Designing a minibinder against a DUF4440 domain-containing protein

How can a small helical protein grip a surface made largely of loops? The site on this DUF4440 domain-containing protein from Actinomycetes mixes a few strand residues with loops rich in proline and dotted with charges. Proline offers a nonpolar ring but no backbone NH, while charged groups and exposed backbone give up water only at a cost. A binder has to accommodate all of these within a small area.

The target sequence is: MIGTADVGDPAVTSEVLAVFERYEDALVAGDAATLDAMFWDSPDTIRFGVADRQRGFGELAAWRATQGPLPGRERRQTHVATFGADLAVVTTLFSYPGRPFEGRQSQTWVRLAEGWRIVSAHVSETPVPPDALDG

The starting binder, 77 residues long, is: VRWSKEFLEQLEFAKNEHKELVKERGEFTESKRGVLDQLEIKIKELERLVSENIDPKKAHNLLMEALTDVSILRSRN

Structure prediction before any mutation:
Amino acid sequence: MIGTADVGDPAVTSEVLAVFERYEDALVAGDAATLDAMFWDSPDTIRFGVADRQRGFGELAAWRATQGPLPGRERRQTHVATFGADLAVVTTLFSYPGRPFEGRQSQTWVRLAEGWRIVSAHVSETPVPPDALDG
Amino acid sequence: VRWSKEFLEQLEFAKNEHKELVKERGEFTESKRGVLDQLEIKIKELERLVSENIDPKKAHNLLMEALTDVSILRSRN
């Protein structure tokens, strides 16, 4: 059982933020090998994308192999919640320059024997409404 | 009706994306081809509303729907 005293430990939070930043760098670079290594190697790993989903590491790795580098994206409101030393949830908003969408990303990270791994990920985006009329 | 700069820019973005997505039609699933067909219908209606300078609320809603269709078709995997 995790008590409230074990929530939000600053050292664990900083550690998770560091692995998240490495994930983001790998994503922009299209570094499929690094990205795959950051996901939990299990049939229970799951990713929901904007228009697709992968169940299990095998489907995720096959899907990742078809992807190229992403344009740099701006993140805002990045938040790391930690529960004990081995469980974290990272959420962030993101946008790409010149694209009128707000992206939302949620990742569940677990510290395994080999290090921190993403066990569940969810990505969505919605259009950003413009001002409808010009005064 | 005076259309905002942002509205017109987003409409142009959706039109440009649709033009490019049509080139990829053969690579889409049947479901995504349906989304592409709906995107075309929405863009044609948007162009009509802008050219006739009417129904800004309908145009705004259609633009949001068209952008959602683009997002589905462009999936940022």

All structures here are computed, and the binding outcomes are estimated from those models rather than measured. Each design is compared with its parent, the best design up to that point.

In the starting model, the binder's N-terminal residues and helices 1 and 3 meet the target's C-terminal loop, from Val128 to Asp134. The same helices reach target Pro100 and Phe101, and the binder's C-terminal tail lies near target Arg47 and Trp63.

1. What does H60D do in the binder's helix 3? Predicted binding is improved. His60 simply rests against target Ala132, whereas Asp60 packs against Asp131 and Ala132 and hydrogen-bonds to the backbone of both. Binder Arg2, Trp3 and Leu63 also gain contacts along this loop. A carboxylate is a good acceptor for backbone NH groups, and that benefit seems to outweigh the nearby negative charge of target Asp131. This design becomes the parent.

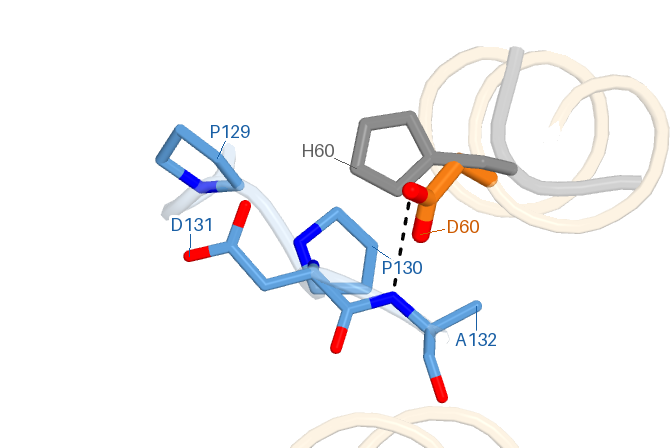
H60D beside target Pro129, Pro130, Asp131 and Ala132, with the old side chain in gray, the new one in orange and target residues in blue. Here and below, any dashes link polar atoms that lie close in one sampled model; only those that persist from model to model count as bonds in the text.

2. How does the design respond to Q10F in helix 1? Predicted binding is sharply reduced. In the parent, Gln10 lies against target Pro100 and Pro130 and forms a hydrogen bond with the backbone of Val128. With Phe10, the complex cannot be modelled reliably, so there are no new contacts to interpret. An aromatic ring can suit prolines, but it cannot replace the amide's hydrogen bond and may be too bulky here. Gln10 stays.

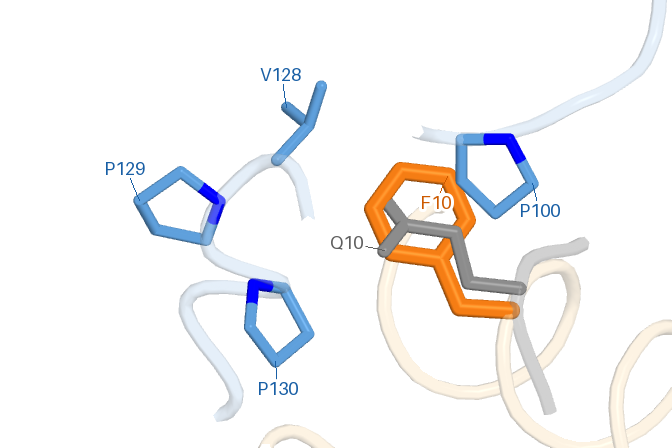
Q10F with target Pro100, Val128, Pro129 and Pro130.

3. What follows from R76K, which exchanges one basic residue for another in the binder's tail? The mutation is expected to hurt. Arg76 packs against target Tyr96 and Arg99, despite sharing the latter's charge, while Lys76 finds no lasting partner. Since the charge is preserved, the likely loss is arginine's flat guanidinium group, which can stack on aromatic rings and even on other arginines. The parent keeps Arg76.

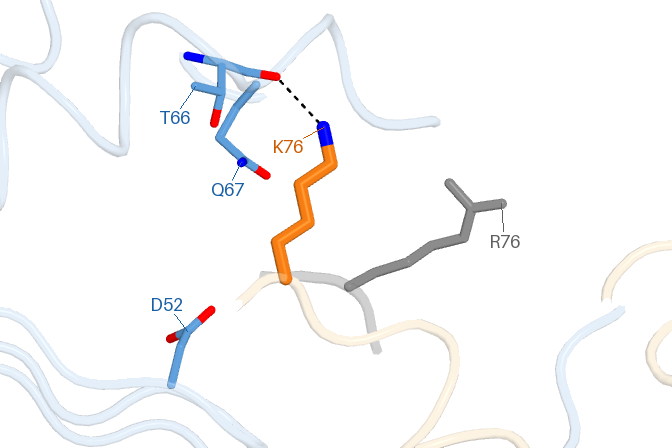
R76K near target Asp52, Thr66 and Gln67, with the old binder laid onto the new pose.

4. What is the effect of T68V, a methyl in place of a hydroxyl in helix 3? Predicted binding is reduced. Thr68 only grazes target Pro127, and Val68 packs against it, a reasonable pairing of nonpolar groups. However, binder Arg76 loses its contact with target Tyr96. That loss may contribute, though the contacts do not show why it happens. A locally attractive contact need not improve the whole interface, and Thr68 is retained.

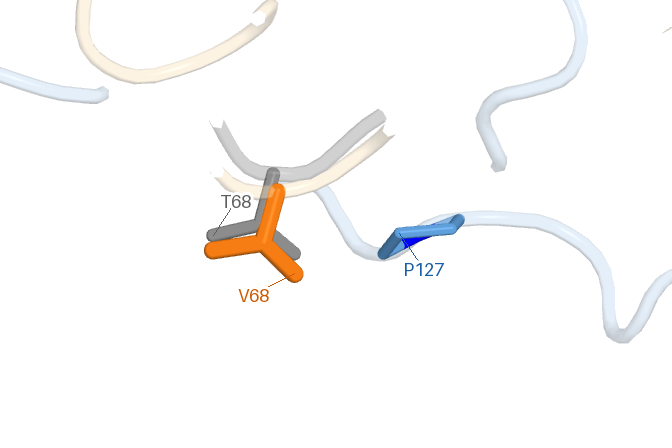
T68V next to target Pro127.

5. How do E6S in helix 1 and S75N in the tail fare together? The pair is predicted to be harmful. Glu6 hardly reaches target Pro130 in the parent, while Ser6 hydrogen-bonds to its backbone, as does the backbone of binder Phe7. Asn75 keeps the serine's contact with target Val50 and adds Ala51. Against these gains, binder Arg76 leaves target Tyr96 and Arg99. The result cannot be assigned to either mutation alone, and neither is kept.

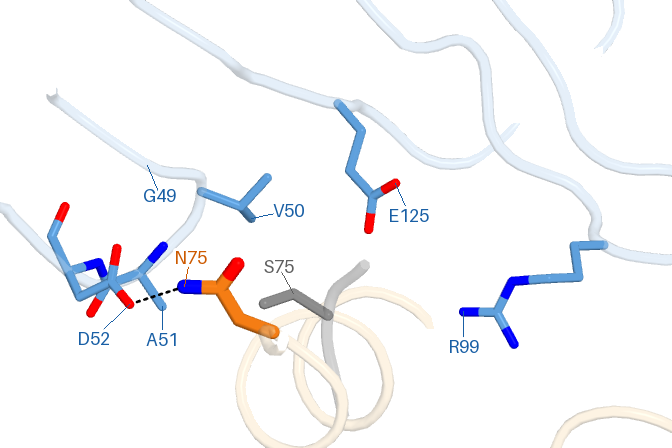
S75N among target Gly49, Val50, Ala51, Asp52, Arg99 and Glu125.

6. What happens with L63R in helix 3? It is expected to hurt badly. Leu63 sits against the ring of target Pro130, a natural match for a branched hydrocarbon side chain. The arginine design yields no trustworthy arrangement of the two proteins. A plausible reading is that a long, charged residue fits poorly in this nonpolar contact. Leu63 remains.

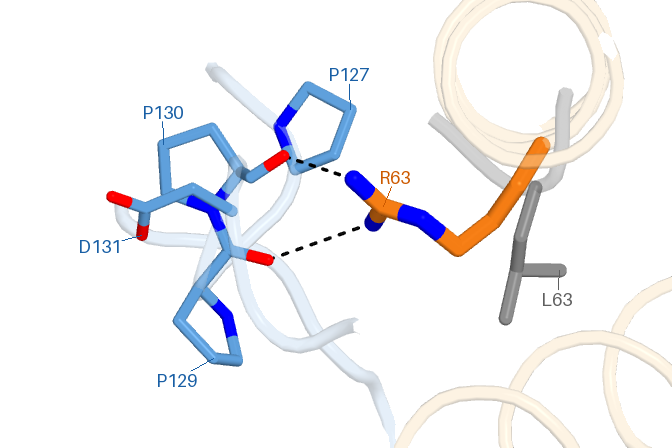
L63R with target Pro127, Pro129, Pro130 and Asp131.

7. Where does D60M in helix 3 leave the design? Predicted binding is essentially unchanged. Met60 gives up the aspartate's hydrogen bonds to the backbone of target Asp131 and Ala132 and instead packs against Pro130 and Leu133. The binder's N-terminus adjusts: Trp3 moves from Ala132 to Leu133, Ser4 loses hydrogen bonds to the loop, and Glu6 settles on Pro130, close to the like-charged Asp131. Flexible nonpolar packing, perhaps aided by removing the acid at position 60, apparently makes up for the lost polar contacts. With no clear gain, Asp60 stays.

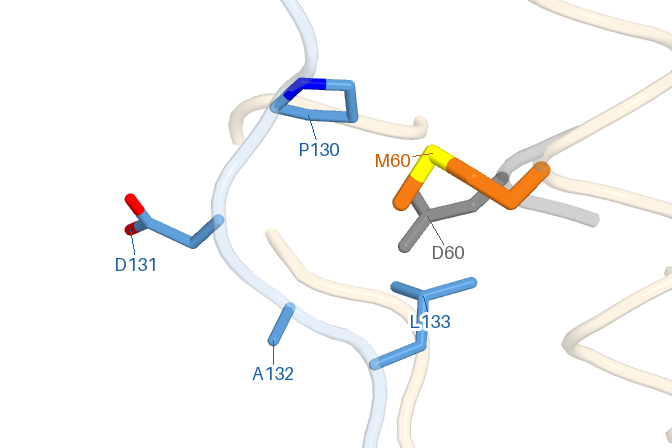
D60M alongside target Pro130, Asp131, Ala132 and Leu133.

8. And what of D60Y, an aromatic residue at the same position? Predicted binding is reduced. Tyr60 contacts target Pro130, but it has neither the backbone hydrogen bonds of aspartate nor methionine's contact with Leu133. Binder Trp3, Leu63 and Met64 lose packing on Ala132, Pro130 and Pro127, respectively. Binder Glu6 and Val70 gain contacts, while Arg74 approaches the like-charged target Arg99. The rigid ring probably disturbs its neighbors more than a flexible chain does, and the parent is unaltered.

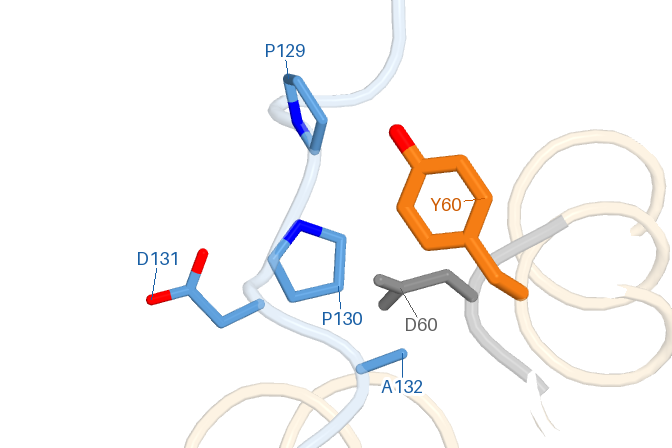
D60Y with target Pro129, Pro130, Asp131 and Ala132.

9. How does F7K in helix 1 affect the design? It is predicted to be very harmful. Phe7 covers target Pro130 and Ala132, and with lysine in its place the binder has no dependable modelled position. Although target Asp131 offers an opposite charge nearby, a thin, charged side chain is probably a poor substitute for a broad ring over these nonpolar residues. Phe7 is kept.

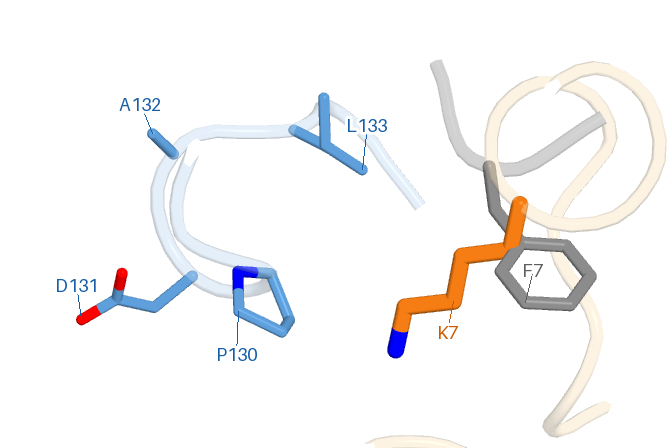
F7K beside target Pro130, Asp131, Ala132 and Leu133.

10. What comes of E6K, a charge reversal in helix 1? The mutation is expected to help. Where Glu6 merely brushes target Pro130, Lys6 packs against it, hydrogen-bonds to the backbone of Pro129 and forms a salt bridge with Asp131. Lysine seems well suited because its hydrocarbon stem can lie on the proline while its amine reaches oxygen atoms. In the tail, binder Ser75 gains target Ala51, and Arg76 leaves Tyr96 and Arg99, so that stacking is evidently dispensable in this setting. The new parent carries H60D and E6K.

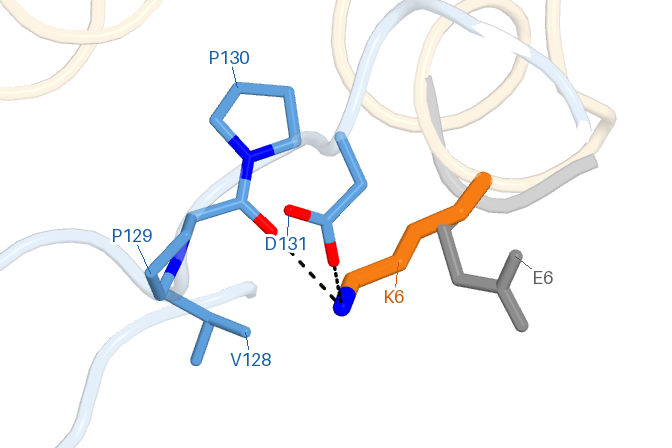
E6K with target Val128, Pro129, Pro130 and Asp131.

11. How does L63R in helix 3 behave now that Lys6 is present? Predicted binding is again greatly reduced. This time the model shows Arg63 touching target Pro130, as leucine does, and binder Ile72 gains a contact with Ala51. But binder Arg2 and Ser4 lose their backbone hydrogen bonds to target Asp134 and Ala132, and Trp3 comes off Ala132. Arginine thus appears to reach the proline at the expense of the N-terminal grip on the loop. Leu63 is retained.

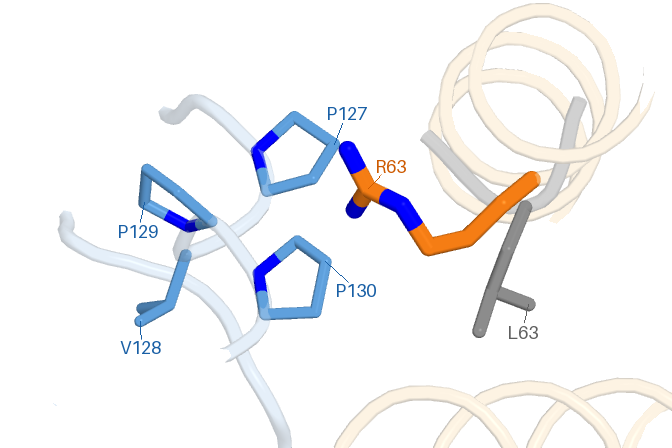
L63R near target Pro127, Val128, Pro129 and Pro130.

12. What does shortening the side chain with D60A do in helix 3? It is predicted to be strongly harmful. Asp60 packs on target Pro130 and Ala132 and bonds to the loop backbone, whereas Ala60 scarcely reaches either residue. Binder Lys6 loses its salt bridge to Asp131, and Arg2 and Ser4 lose hydrogen bonds, despite new packing by Val1, Ser4 and Met64. Taken with the methionine design, this suggests that position 60 must engage the loop through either hydrogen bonds or well-fitted packing, and alanine offers little of either. Asp60 stays.

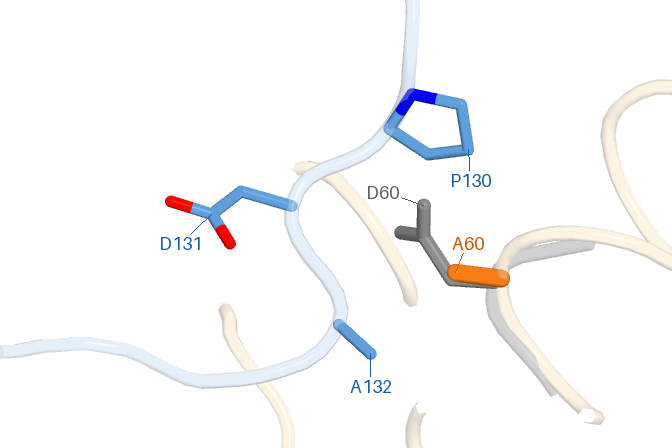
D60A facing target Pro130, Asp131 and Ala132.

13. What is the result of P56R near the start of helix 3? Predicted binding is much reduced. Pro56 packs against target Leu133, and Arg56 trades that contact for a salt bridge with Asp131. Binder Met64 gains Pro129, but Arg2, Trp3 and Ser4 each lose a contact with the target loop. An exposed salt bridge may be worth less than the packing it displaces, and proline may also help shape the helix's first turn. The parent keeps Pro56.

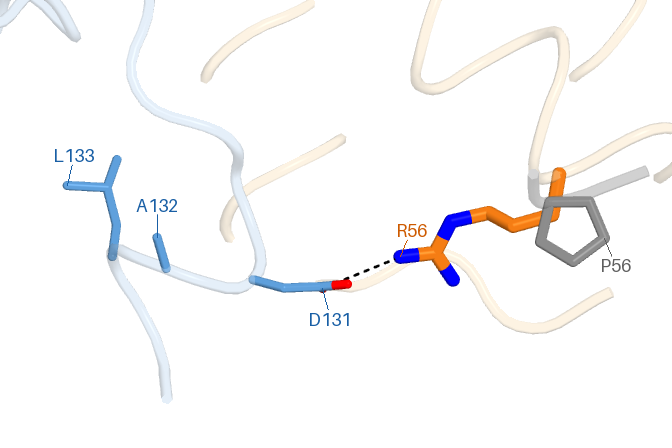
P56R with target Asp131, Ala132 and Leu133.

14. How does F13I, from aromatic to aliphatic in helix 1, turn out? It is expected to hurt severely. Phe13 spans target Arg99, Pro100 and Phe101, while Ile13 reaches only Pro100. Both side chains are hydrophobic, so the difference probably lies in reach and shape: a flat ring can lie against arginine, proline and another aromatic ring at once. Phe13 remains.

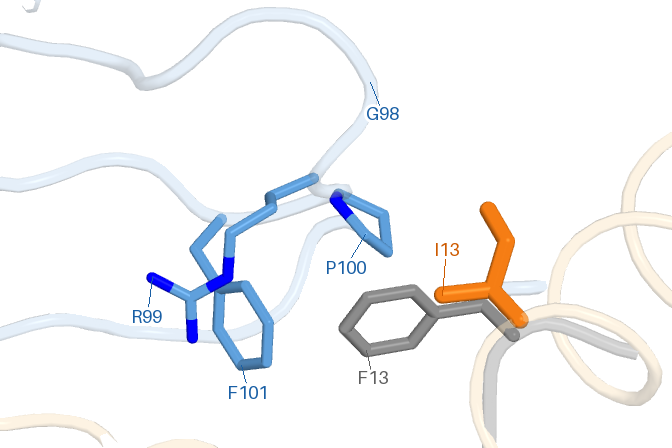
F13I against target Gly98, Arg99, Pro100 and Phe101.

15. What happens when F7E puts an acid in helix 1? Predicted binding is greatly reduced. The phenylalanine's packing on target Pro130 and Ala132 is removed, and no convincing complex emerges. Repulsion from target Asp131 could contribute, but lysine fares very poorly here too. The explanation that fits both charges is loss of the large nonpolar ring, so Phe7 is preserved.

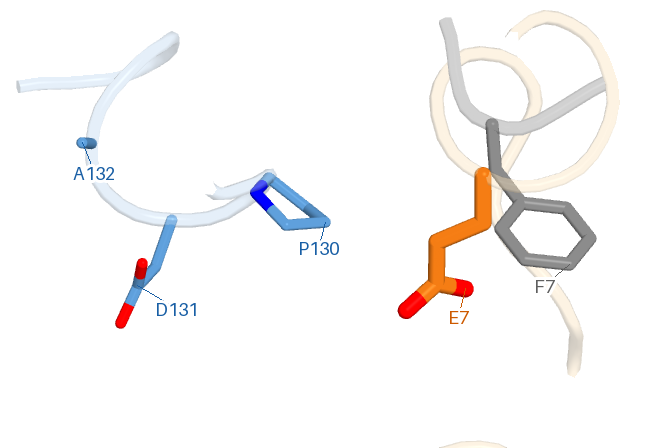
F7E beside target Pro130, Asp131 and Ala132.

16. What does E17P do farther along helix 1? The mutation is predicted to be harmful. Glu17 makes only glancing contact with target Arg99, and Pro17 has no consistent contact with the target. So small a contact change explains little by itself. Proline may distort the helix that carries Gln10 and Phe13, and it also removes a negative charge near the arginine. Glu17 is kept.

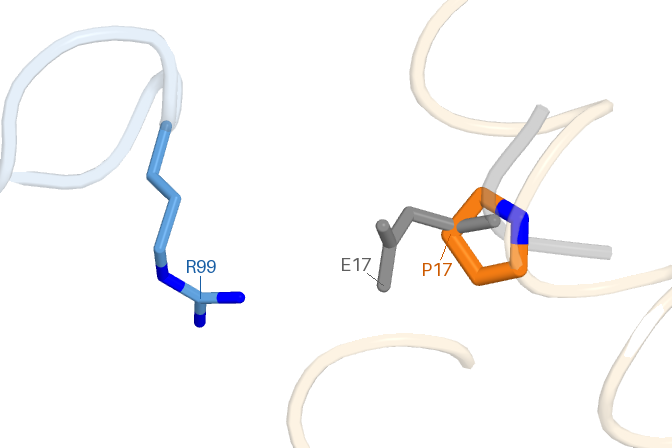
E17P near target Arg99.

17. How does the design fare with K6M in helix 1? Predicted binding is steeply reduced. Met6 still packs against target Pro130, and binder Met64 gains a contact with Pro129, but the lysine's salt bridge to Asp131 and hydrogen bond to the Pro129 backbone are gone. Because methionine is of similar length and preserves the packing, the comparison points to the charged amine as the valuable part of lysine. Lys6 stays.

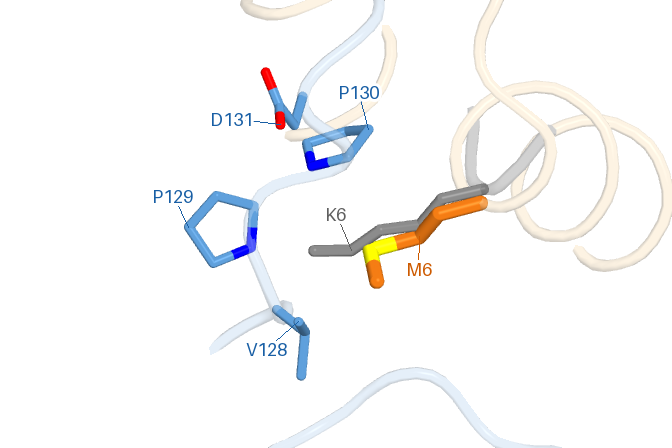
K6M with target Val128, Pro129, Pro130 and Asp131.

18. What do E52K in helix 2 and R74S in helix 3 do together? Predicted binding is improved. Position 52 has no persistent target contact as either glutamate or lysine. Arg74 just skims target Arg99, whereas Ser74 hydrogen-bonds to it. The binder's tail also rearranges: Arg76 bonds to the backbone of target Pro69 and packs on Leu70, and Asn77 forms a backbone hydrogen bond with Val50. Binder Leu67 and Ser75 give up Pro100 and Ala51, respectively. Replacing a like charge with a small hydrogen-bond acceptor is a plausible benefit, but neither mutation is tested alone, so the credit belongs to the pair. Both are carried forward.

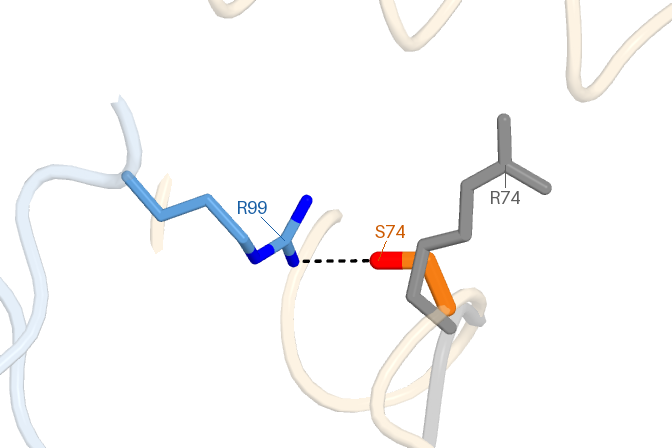
R74S next to target Arg99.

The best design overall combines E6K, E52K, H60D and R74S. Its interface is modelled with confidence, and its predicted binding is greatly improved over the start.

Its sequence is: VRWSKKFLEQLEFAKNEHKELVKERGEFTESKRGVLDQLEIKIKELERLVSKNIDPKKADNLLMEALTDVSILSSRN

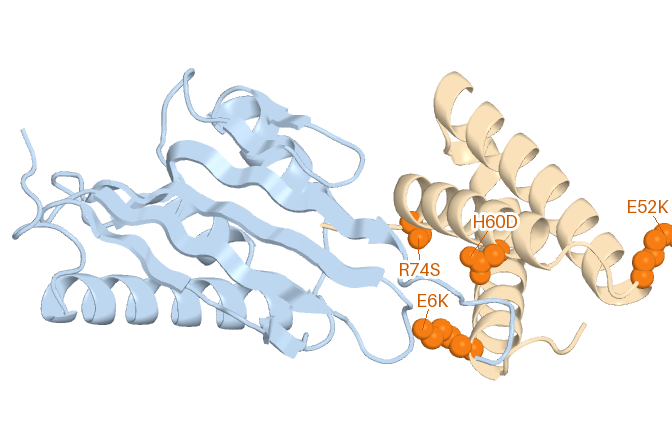
The whole final complex, with the target in pale blue, the binder in pale orange and side chains that differ from the start as orange spheres.

What, then, does this target want from a binder? Along its C-terminal loop, the predictions favor nonpolar cover for Pro130, Ala132 and Leu133, supplied by binder Phe7, Leu63 and Pro56. Around that packing they favor precisely placed polar groups: Gln10 for the Val128 backbone, Lys6 for Asp131 and the Pro129 backbone, and Asp60 for the backbone of Asp131 and Ala132. Methionine is a comparable option at position 60, at least before Lys6 is introduced. The better models also keep binder Arg2, Trp3 and Ser4 against this loop.

At target Arg99, Pro100 and Phe101, the predictions favor an aromatic ring at binder position 13. In the final model, binder Glu17 forms a salt bridge with Arg99 and Ser74 hydrogen-bonds to it, though the serine is supported only in combination with Lys52. Binder Met64, Leu67, Val70 and Ser71 cover the strand surface around target Phe101, Glu125 and Pro127, but are not varied. In the tail, arginine is preferred to lysine at position 76.

The predictions argue against charged residues at binder positions 7 and 63, arginine at 56, phenylalanine at 10, isoleucine at 13, methionine at 6, alanine or tyrosine at 60, valine at 68 and proline at 17. Above all, they disfavor gaining a new contact at the cost of the binder's existing hold on the proline-rich loop.